User: The target is Glyoxalase-related protein domain-containing protein, from Thalassospira.

Target sequence: MSQTSQNLSAKPEQTSADFAKIGSGDSVGMLKAQAKRLRNALASRNLTVSHAGSLELLAQSHGFRDWNTAIAMTRKREPVRIADLGIGKRFAGSYLGYAVCGQIRGVTKTPVGGVYRIEVHLDRPVDVVSSERFSALRQRIASRINEDCEPVLANGTRGPGLSVDLLL

Starting minibinder: MSNEELLRRRIRLVRRMQRYAKQGDGKAFVRAFRRYRKADDQYYAQGGKPDKSHAILKNILFA

Predicted starting complex, target first:
Amino acid sequence: MSQTSQNLSAKPEQTSADFAKIGSGDSVGMLKAQAKRLRNALASRNLTVSHAGSLELLAQSHGFRDWNTAIAMTRKREPVRIADLGIGKRFAGSYLGYAVCGQIRGVTKTPVGGVYRIEVHLDRPVDVVSSERFSALRQRIASRINEDCEPVLANGTRGPGLSVDLLL
Amino acid sequence: MSNEELLRRRIRLVRRMQRYAKQGDGKAFVRAFRRYRKADDQYYAQGGKPDKSHAILKNILFA
């Protein structure tokens, strides 16, 4: 196992509400609030950082390449359809509550109609553990998606996983 | 620079950040972070694999 053996669906402190936190404008607002709290916490430790610095530090702590990558995923776009996907195309989306960018490596049908398996390679690994004390980095992701590129369980009902929000 | 060299540099820089955080030296901390960001970006762009530097960074920020 070249990546972490941890599975977010198996962690007792993870909930589906955590996975629903990532979205368009709400995700940017949530990240900005987190950066402000981080900046204040660092200041209380005599570590004065600029506003821009706190955004970049937060982005790194979540596995983002930089702050601009994180906010680019909040732009409003037409929904991505499974038919729009292609091997080698770049994408932006969300994975287990985190904003991600990467390249599509494969899309295959499953035995369940309307359910597809997507494989992607992220530009940077994401920390799939929400704990501030532990890390589990993943860069190659396989997930199930529906026709609208939303994450689903094997039976086709909505669940946690990867979404493809826009093609880049 | 090779990924082995980038790995060593990233770990050295995040440990430097750790030291500056203990000292309360925010200017040095931010400068080390900028250098860490550069090396980290290049490391993954060249096919680098995840390592302990990320966990060290989280520990520094959220200690």
């Amino acid at each position: 196992m070249s990546q972490t053996s941890q599975n977010l669906s198996a962690k007792p402190e993870q909930t589906s509400a955590d996975f629903a936190k990532i979205g368009s404008g709400d995700s940017v607002g949530m990240l900005k609030a987190q950066a402000k709290r981080l900046r204040n916490a660092l200041a209380s430790r005599n570590l004065t950082v600029s506003h821009a610095g706190s955004l970049e530090l937060l982005a790194q702590s979540h596995g983002f390449r930089d702050w601009n990558t994180a906010i680019a995923m909040t732009r409003k776009r037409e929904p991505v359809r499974i038919a729009d996907l292609g091997i080698g195309k770049r994408f932006a989306g969300s994975y287990l509550g985190y904003a991600v960018c990467g390249q599509i490596r494969g899309v295959t049908k499953t035995p369940v109609g309307g359910v597809y398996r997507i494989e992607v390679h992220l530009d940077r690994p994401v920390d799939v553990v929400s704990s501030e004390r532990f890390s589990a980095l993943r860069q190659r992701i396989a997930s199930r998606i529906n026709e609208d590129c939303e994450p689903v369980l094997a039976n086709g009902t909505r669940g946690p996983g990867l979404s493809v929000d826009l093609l880049l | 620079m090779s990924n082995e060299e980038l790995l060593r540099r990233r770990i050295r820089l995040v440990r430097r950040m750790q030291r500056y955080a203990k000292q309360g030296d925010g200017k040095a901390f931010v400068r080390a972070f900028r250098r860490y960001r550069k090396a980290d970006d290049q490391y993954y762009a060249q096919g680098g694999k995840p390592d302990k530097s990320h966990a060290i960074l989280k520990n520094i920020l959220f200690a």

All structures and binding effects here are computed, not measured.

On binder helix 2, Phe33 rests against target Glu56, Leu57 and Gln60. With valine in its place, which way would predicted binding move?

Expert: Sharply upward, making this mutant the current lead. Val33 keeps only target Leu57, and the binder shifts, bringing its Val30 against target Gly53 and Leu57 while losing salt bridges to Glu56 and Arg65. A smaller nonpolar side chain may let the helix settle better.

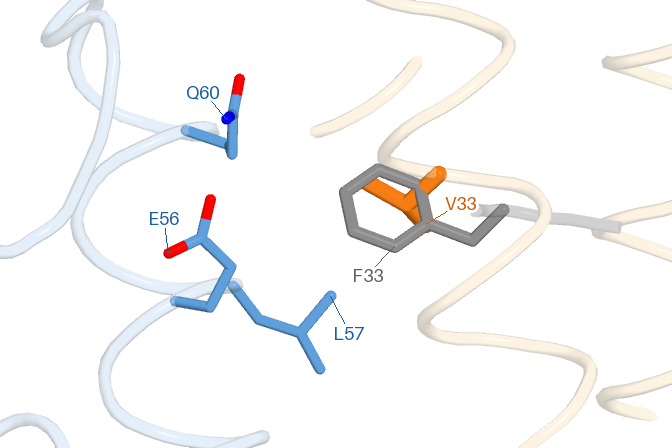
Valine (orange) in place of Phe33 (gray), with target Glu56, Leu57 and Gln60 (blue). In every panel, a dashed line is a polar contact in that particular model; the discussion ignores those that don't recur across predictions.

User: Binder Leu57, on helix 3, contacts target Gln60. Might tyrosine in its place bind more poorly?

Expert: Yes, much poorer binding is expected. Tyrosine only grazes Gln60, and the binder moves, its Leu61 losing target Leu42. The ring is probably too bulky here.

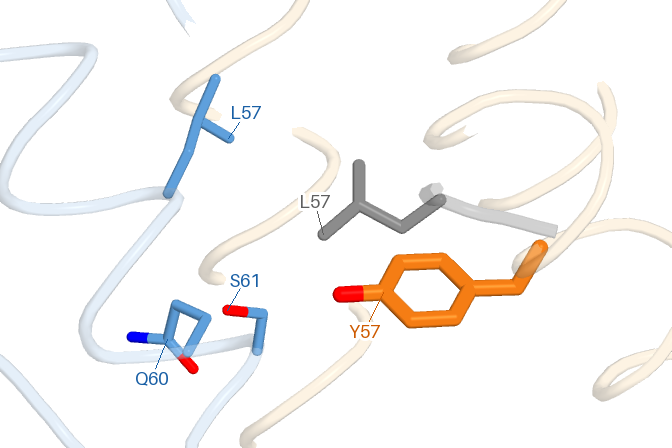
Tyrosine in place of binder Leu57, with target Leu57, Gln60 and Ser61.

User: Val33 touches target Leu57. Summarise the predicted consequence of lysine in its place.

Expert: Greatly reduced binding, with no reliable bound arrangement. A charge is probably unwelcome against that nonpolar leucine.

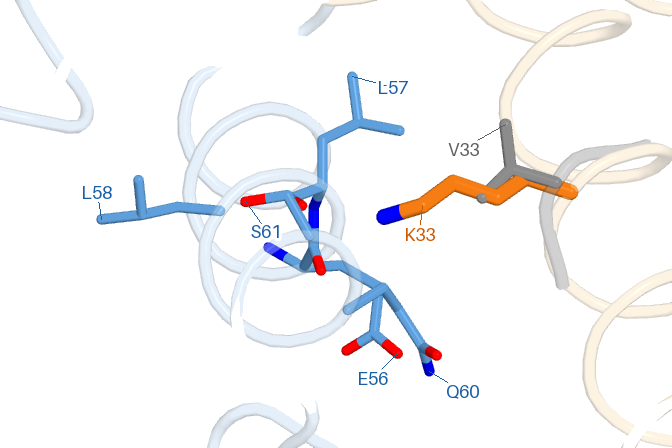
Lysine in place of Val33, overlaid on the earlier pose, with target Glu56, Leu57 and Gln60.

User: Ser53, on helix 3, just brushes target Arg124. How does aspartate in its place change affinity?

Expert: Predicted affinity falls steeply, and the binder cannot be placed with confidence. Aspartate might seem to suit a nearby arginine, so the contacts don't explain this.

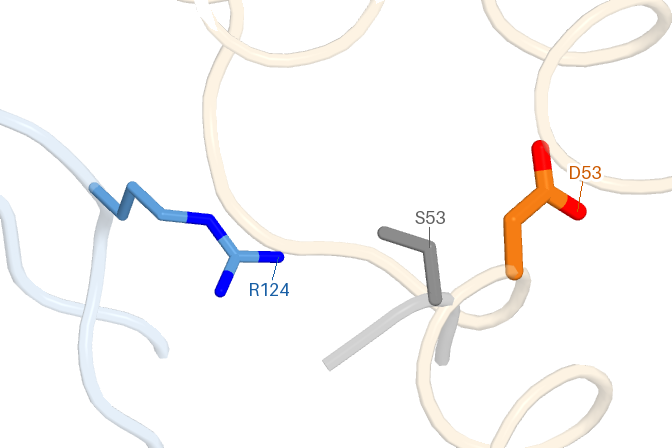
Aspartate in place of Ser53, overlaid on the earlier pose, with target Arg124.

User: Asp41, on helix 2, forms a salt bridge with target Arg124. Does tryptophan in its place make a stronger or weaker binder?

Expert: A weaker one, as modelled. Tryptophan lies against target Phe64, Arg65, Asp123 and Arg124, but that packing apparently fails to offset the lost charge pair and altered pose.

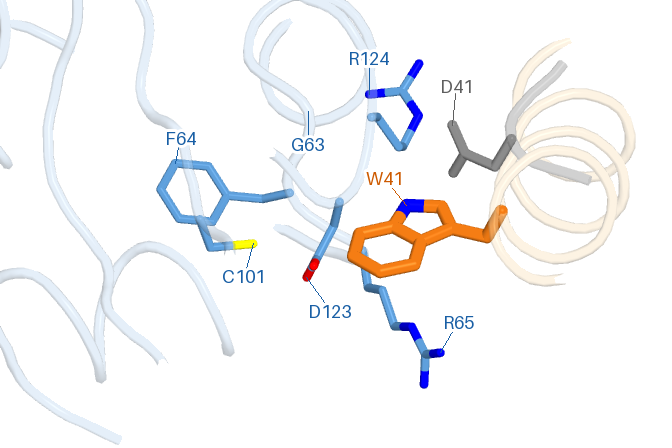
Tryptophan in place of Asp41, with target Phe64, Arg65, Asp123 and Arg124.

User: Asp25, in a binder loop, scarcely reaches target Leu47. Would methionine in its place make binding worse or better?

Expert: Far worse, by prediction, with no dependable pose. So faint a contact explains little; aspartate may instead support the loop's shape.

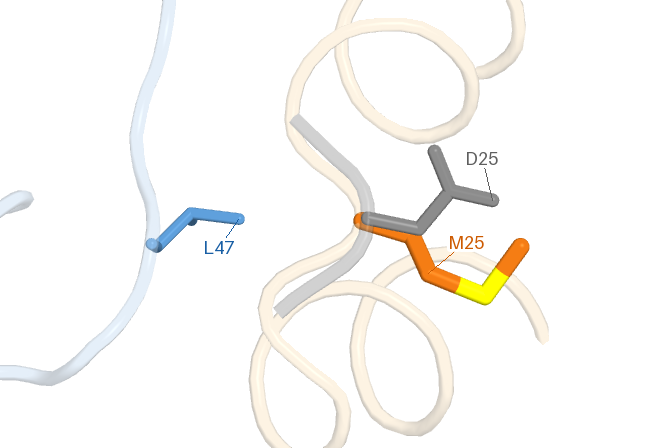
Methionine in place of Asp25, overlaid on the earlier pose, with target Leu47.

User: Arg34, on helix 2, grazes target Glu56. If the current lead acquires tyrosine there, where does predicted binding go?

Expert: Far downward, and no convincing complex emerges. Losing a positive charge near the glutamate may matter, though the contact is marginal.

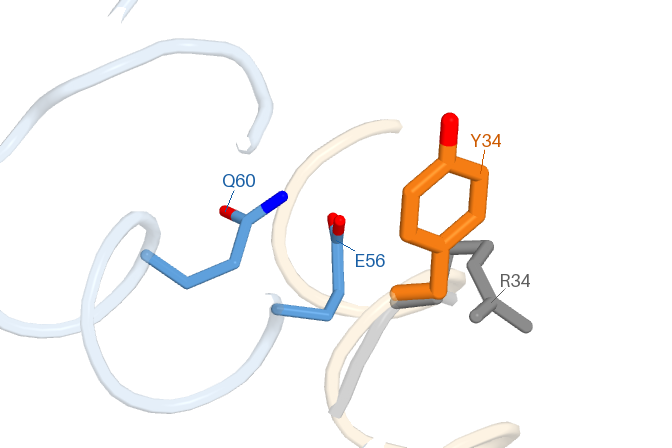
Tyrosine in place of Arg34, overlaid on the earlier pose, with target Glu56 and Gln60.

User: Asp40, on helix 2, makes a salt bridge to target Arg124. Might serine in its place weaken binding?

Expert: No, it is predicted to bind better, and becomes the current lead, keeping Val33. Serine only skims target Gln60, but the binder repositions: its Tyr36 meets Gln60 and its Arg37 regains the salt bridge to target Glu56, while its Phe29 and Val30 lose some packing. The benefit therefore seems indirect.

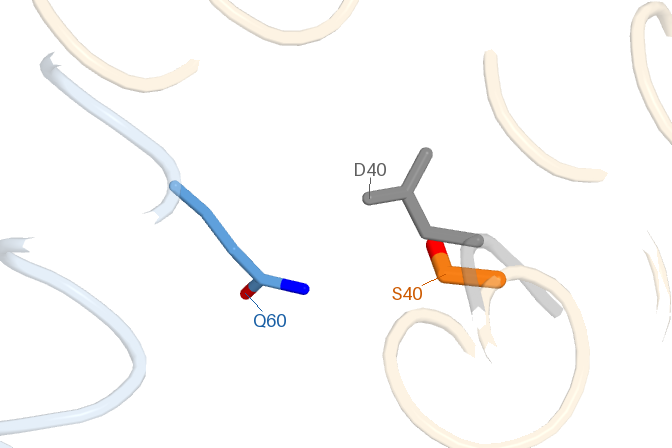
Serine in place of Asp40, the old binder overlaid on the new pose, with target Gln60.

User: Tyr44, on helix 2, leans on target Arg65. What is the expected consequence of lysine in its place?

Expert: Greatly reduced binding. Lysine finds no lasting partner, and in the shifted pose binder His54 loses target Gln60. An aromatic face probably suits Arg65 better than another positive charge does.

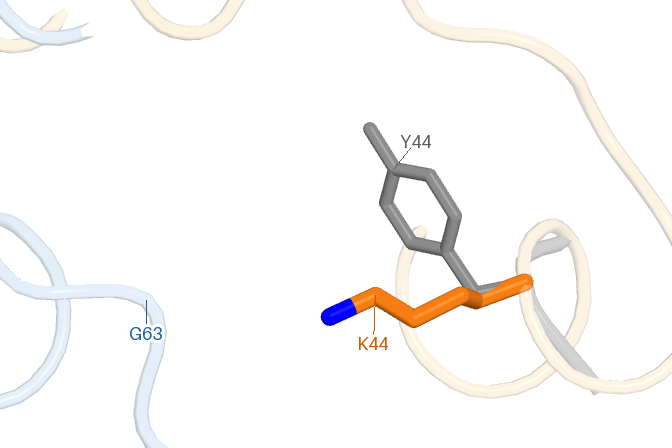
Lysine in place of Tyr44, the old binder overlaid on the new pose, with target Gly63.

User: Binder Leu57 now sits against target Leu57 and Gln60. Describe the affinity change with isoleucine in its place.

Expert: Predicted affinity falls. Isoleucine holds neither contact, and the binder shifts, its Tyr44 leaving target Arg65. Since tyrosine also fares poorly, leucine's particular shape seems to matter.

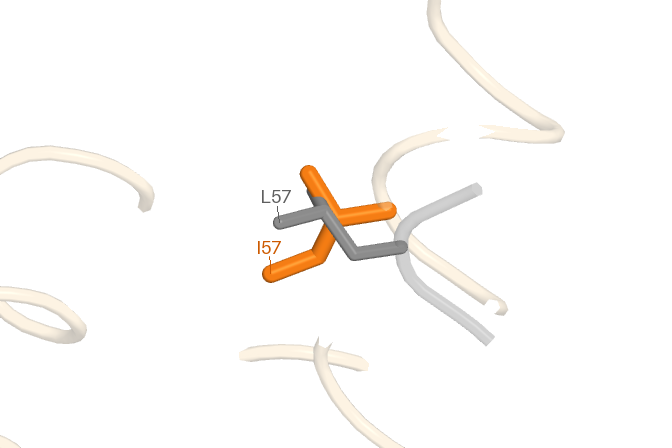
Isoleucine in place of binder Leu57, the old binder overlaid on the new pose.

User: Phe62, on helix 3, nestles against target Leu38, Asp123 and Arg124. Is the mutant with lysine there stronger or weaker?

Expert: Weaker, the predictions say. Lysine makes no stable contact, and the backbone of binder Leu61 loses its hydrogen bond to target Arg45. A flexible, charged chain likely cannot replace the ring's packing.

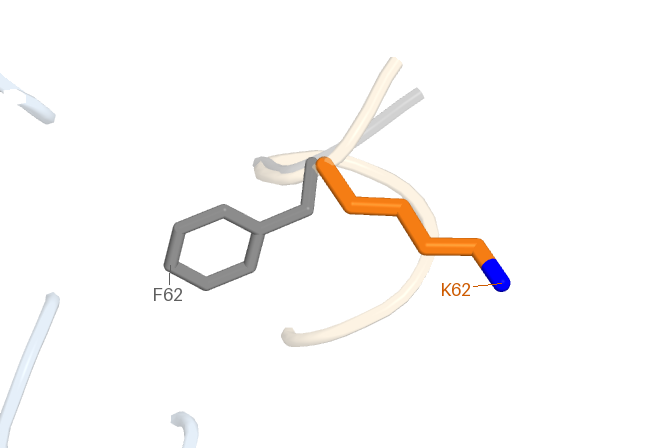
Lysine in place of Phe62, the old binder overlaid on the new pose.

User: Would arginine in place of Phe62, at that same patch, be worse or better?

Expert: Worse for predicted binding. Arginine also fails to settle on the target. Other contacts persist, which points to the missing ring as the cause.

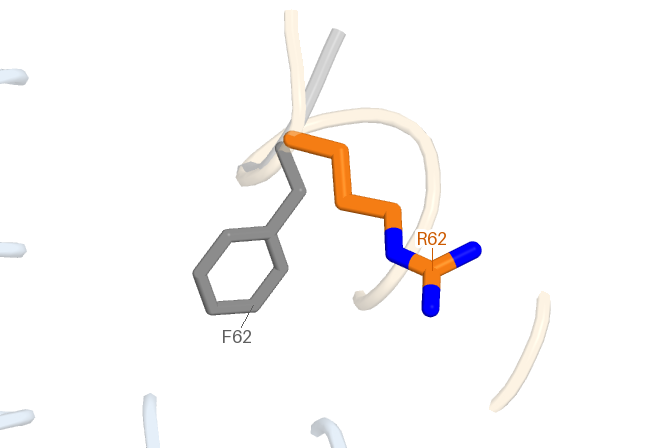
Arginine in place of Phe62, the old binder overlaid on the new pose.

User: With glutamate in place of Tyr44, which lies on target Arg65, which way would modelled binding move?

Expert: Steeply downward. Glutamate hardly reaches Arg65, and although binder Asp41 gains a salt bridge to it, the shift pulls binder His54 off target Gln60. Opposite charge seems no substitute for aromatic packing.

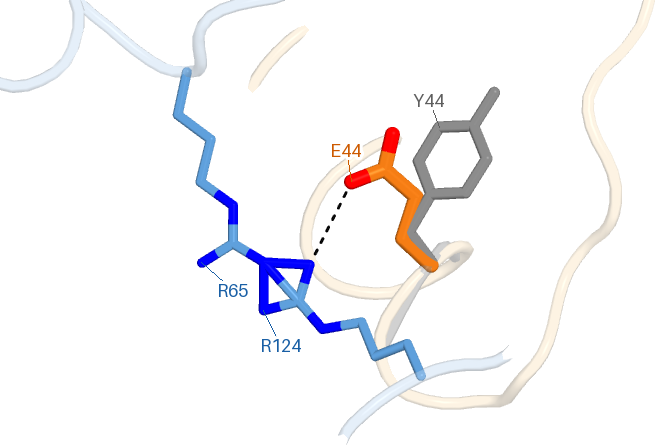
Glutamate in place of Tyr44, the old binder overlaid on the new pose, with target Arg65 and Arg124.

User: His54, on helix 3, touches target Gln60 and Gly63 and hydrogen-bonds to the Gln60 backbone. Might aspartate in its place bind more poorly?

Expert: Yes, poorer binding is expected. Aspartate merely brushes target Arg124, and the pose changes, parting binder Arg37 from target Glu56. Aspartate may lack a hydrogen-bond donor that this spot needs.

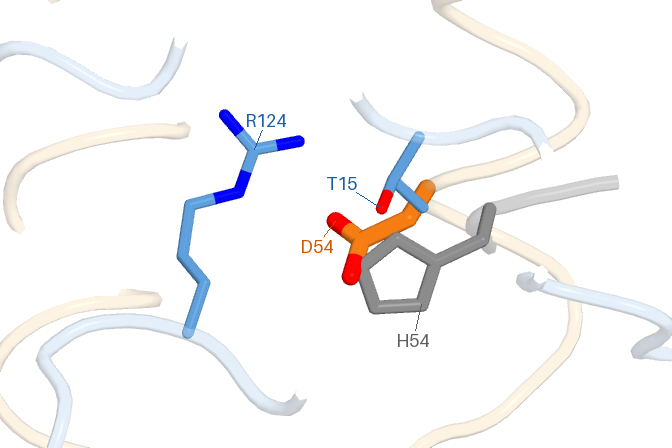
Aspartate in place of His54, the old binder overlaid on the new pose, with target Thr15 and Arg124.

User: Summarise the effect of tryptophan in place of Tyr44, the partner of target Arg65.

Expert: Reduced predicted binding. Tryptophan still rests on Arg65, though binder His54 loses its packing against target Gln60. Keeping a ring may explain why this swap costs less than lysine or glutamate.

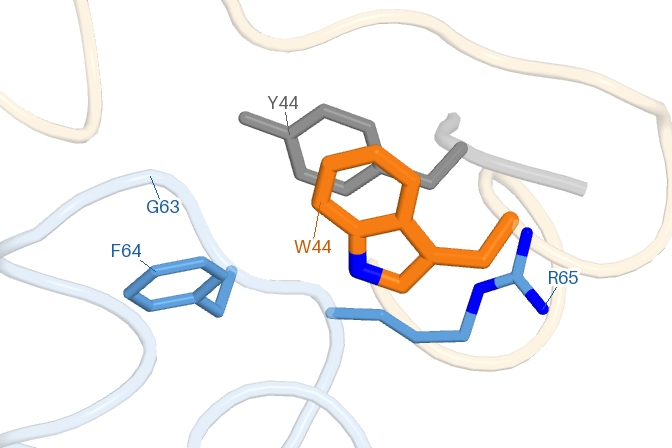
Tryptophan in place of Tyr44, with target Gly63, Phe64 and Arg65.

User: What happens to affinity with glutamine in place of His54, which meets target Gln60 and Gly63?

Expert: Predicted affinity falls. Glutamine keeps Gly63 but bonds to the backbone of target Ser61 instead, and binder Leu57 loses target Leu57. The relocated bond may seat the helix less well.

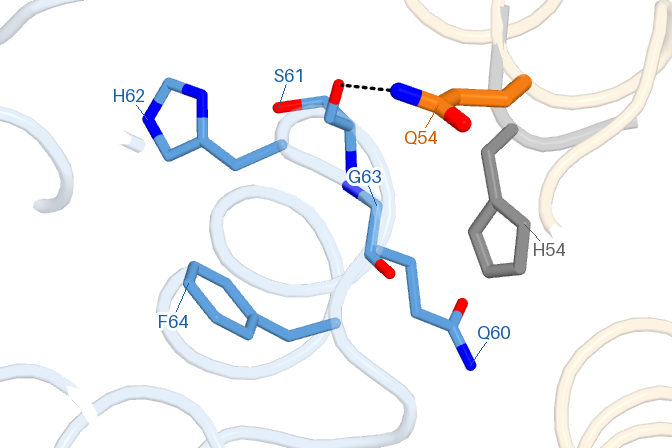
Glutamine in place of His54, with target Gln60, Ser61 and Gly63.

User: And asparagine in place of that same His54: a stronger binder than the current lead, or a weaker one?

Expert: A much weaker one, as computed. Asparagine preserves the bond to the target Gln60 backbone, but not histidine's packing, and the pose shifts. The hydrogen bond alone appears insufficient.

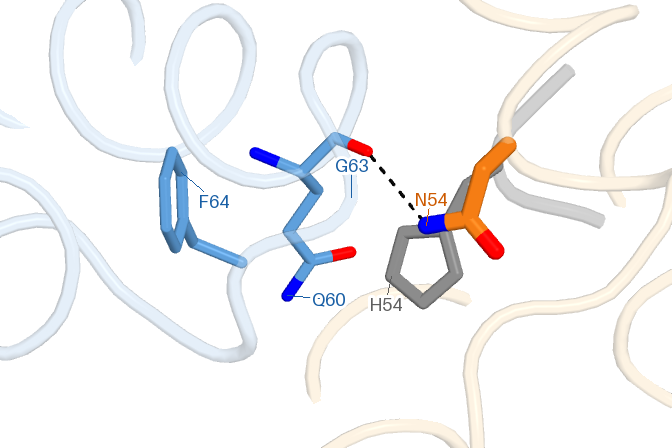
Asparagine in place of His54, with target Gln60, Gly63 and Phe64.

User: Would tryptophan in place of Phe62, against target Leu38, Asp123 and Arg124, make predicted binding worse or better?

Expert: Neither, so phenylalanine stays. Tryptophan keeps those partners and adds target Arg37, while some packing on target Glu56 and Gln60 disappears elsewhere. The patch seems to accept either ring.

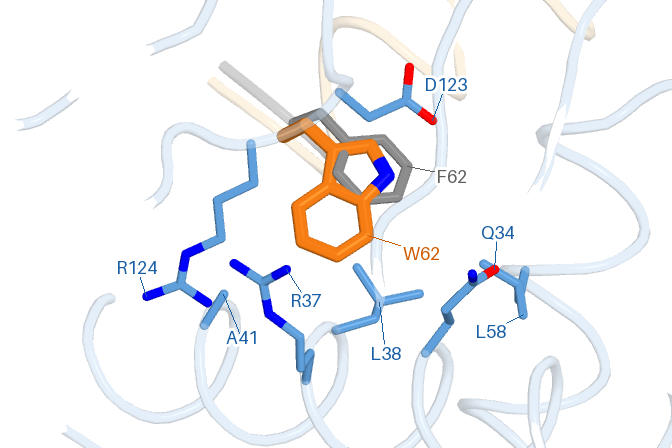
Tryptophan in place of Phe62, with target Arg37, Leu38, Asp123 and Arg124.

User: Ser40 lightly touches target Gln60. With proline in its place, where would predicted binding go?

Expert: Downward. Proline only skims target Gln60 and Arg65. Binder Tyr36 gains a hydrogen bond to Gln60, but binder Arg37 loses its salt bridge to target Glu56. Proline probably strains helix 2.

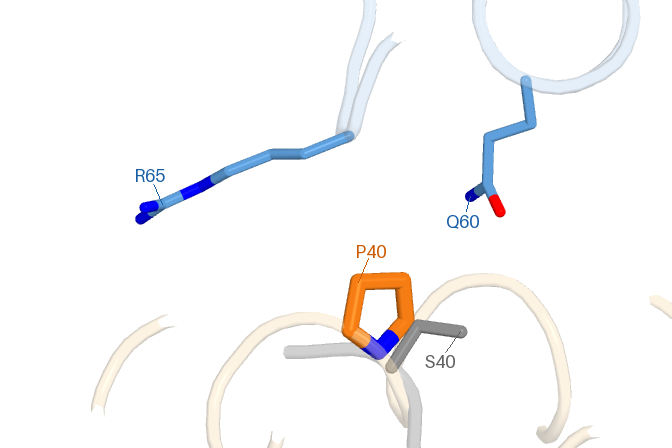
Proline in place of Ser40, with target Gln60 and Arg65.

User: Which design ranks highest overall?

Expert: The one with valine in place of Phe33 and serine in place of Asp40. It is predicted to bind far better than the start, with a confidently modelled interface.

Final sequence: MSNEELLRRRIRLVRRMQRYAKQGDGKAFVRAVRRYRKASDQYYAQGGKPDKSHAILKNILFA

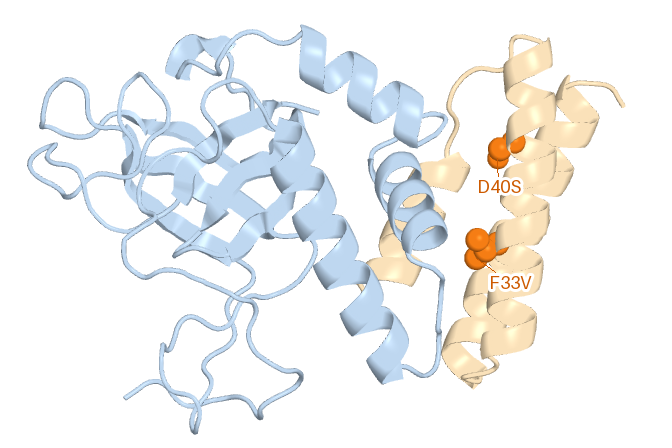
The final complex, with the target pale blue, the binder pale orange, and Val33 and Ser40 as orange spheres.

User: What does this target want from a binder?

Expert: On helix 2, the predictions favor a small nonpolar residue at 33 against target Leu57, and serine over aspartate or proline at 40. Tyrosine is preferred at 44, against target Arg65. Binder Phe29, Tyr36 and Arg37 add contacts with target Leu47, Gln60 and Glu56, respectively.

On helix 3, they favor histidine at 54 for both packing and hydrogen bonding at target Gln60, leucine at 57, and an aromatic ring at 62 against target Leu38, Asp123 and Arg124. The backbones of binder Ile60 and Leu61 hold target Arg45, and Leu61 also covers a patch of target leucines.

They also favor keeping binder Asp25, Arg34, Asp41 and Ser53, and avoiding charged replacements at 33, 44, 54 and 62, even where an opposite charge lies nearby.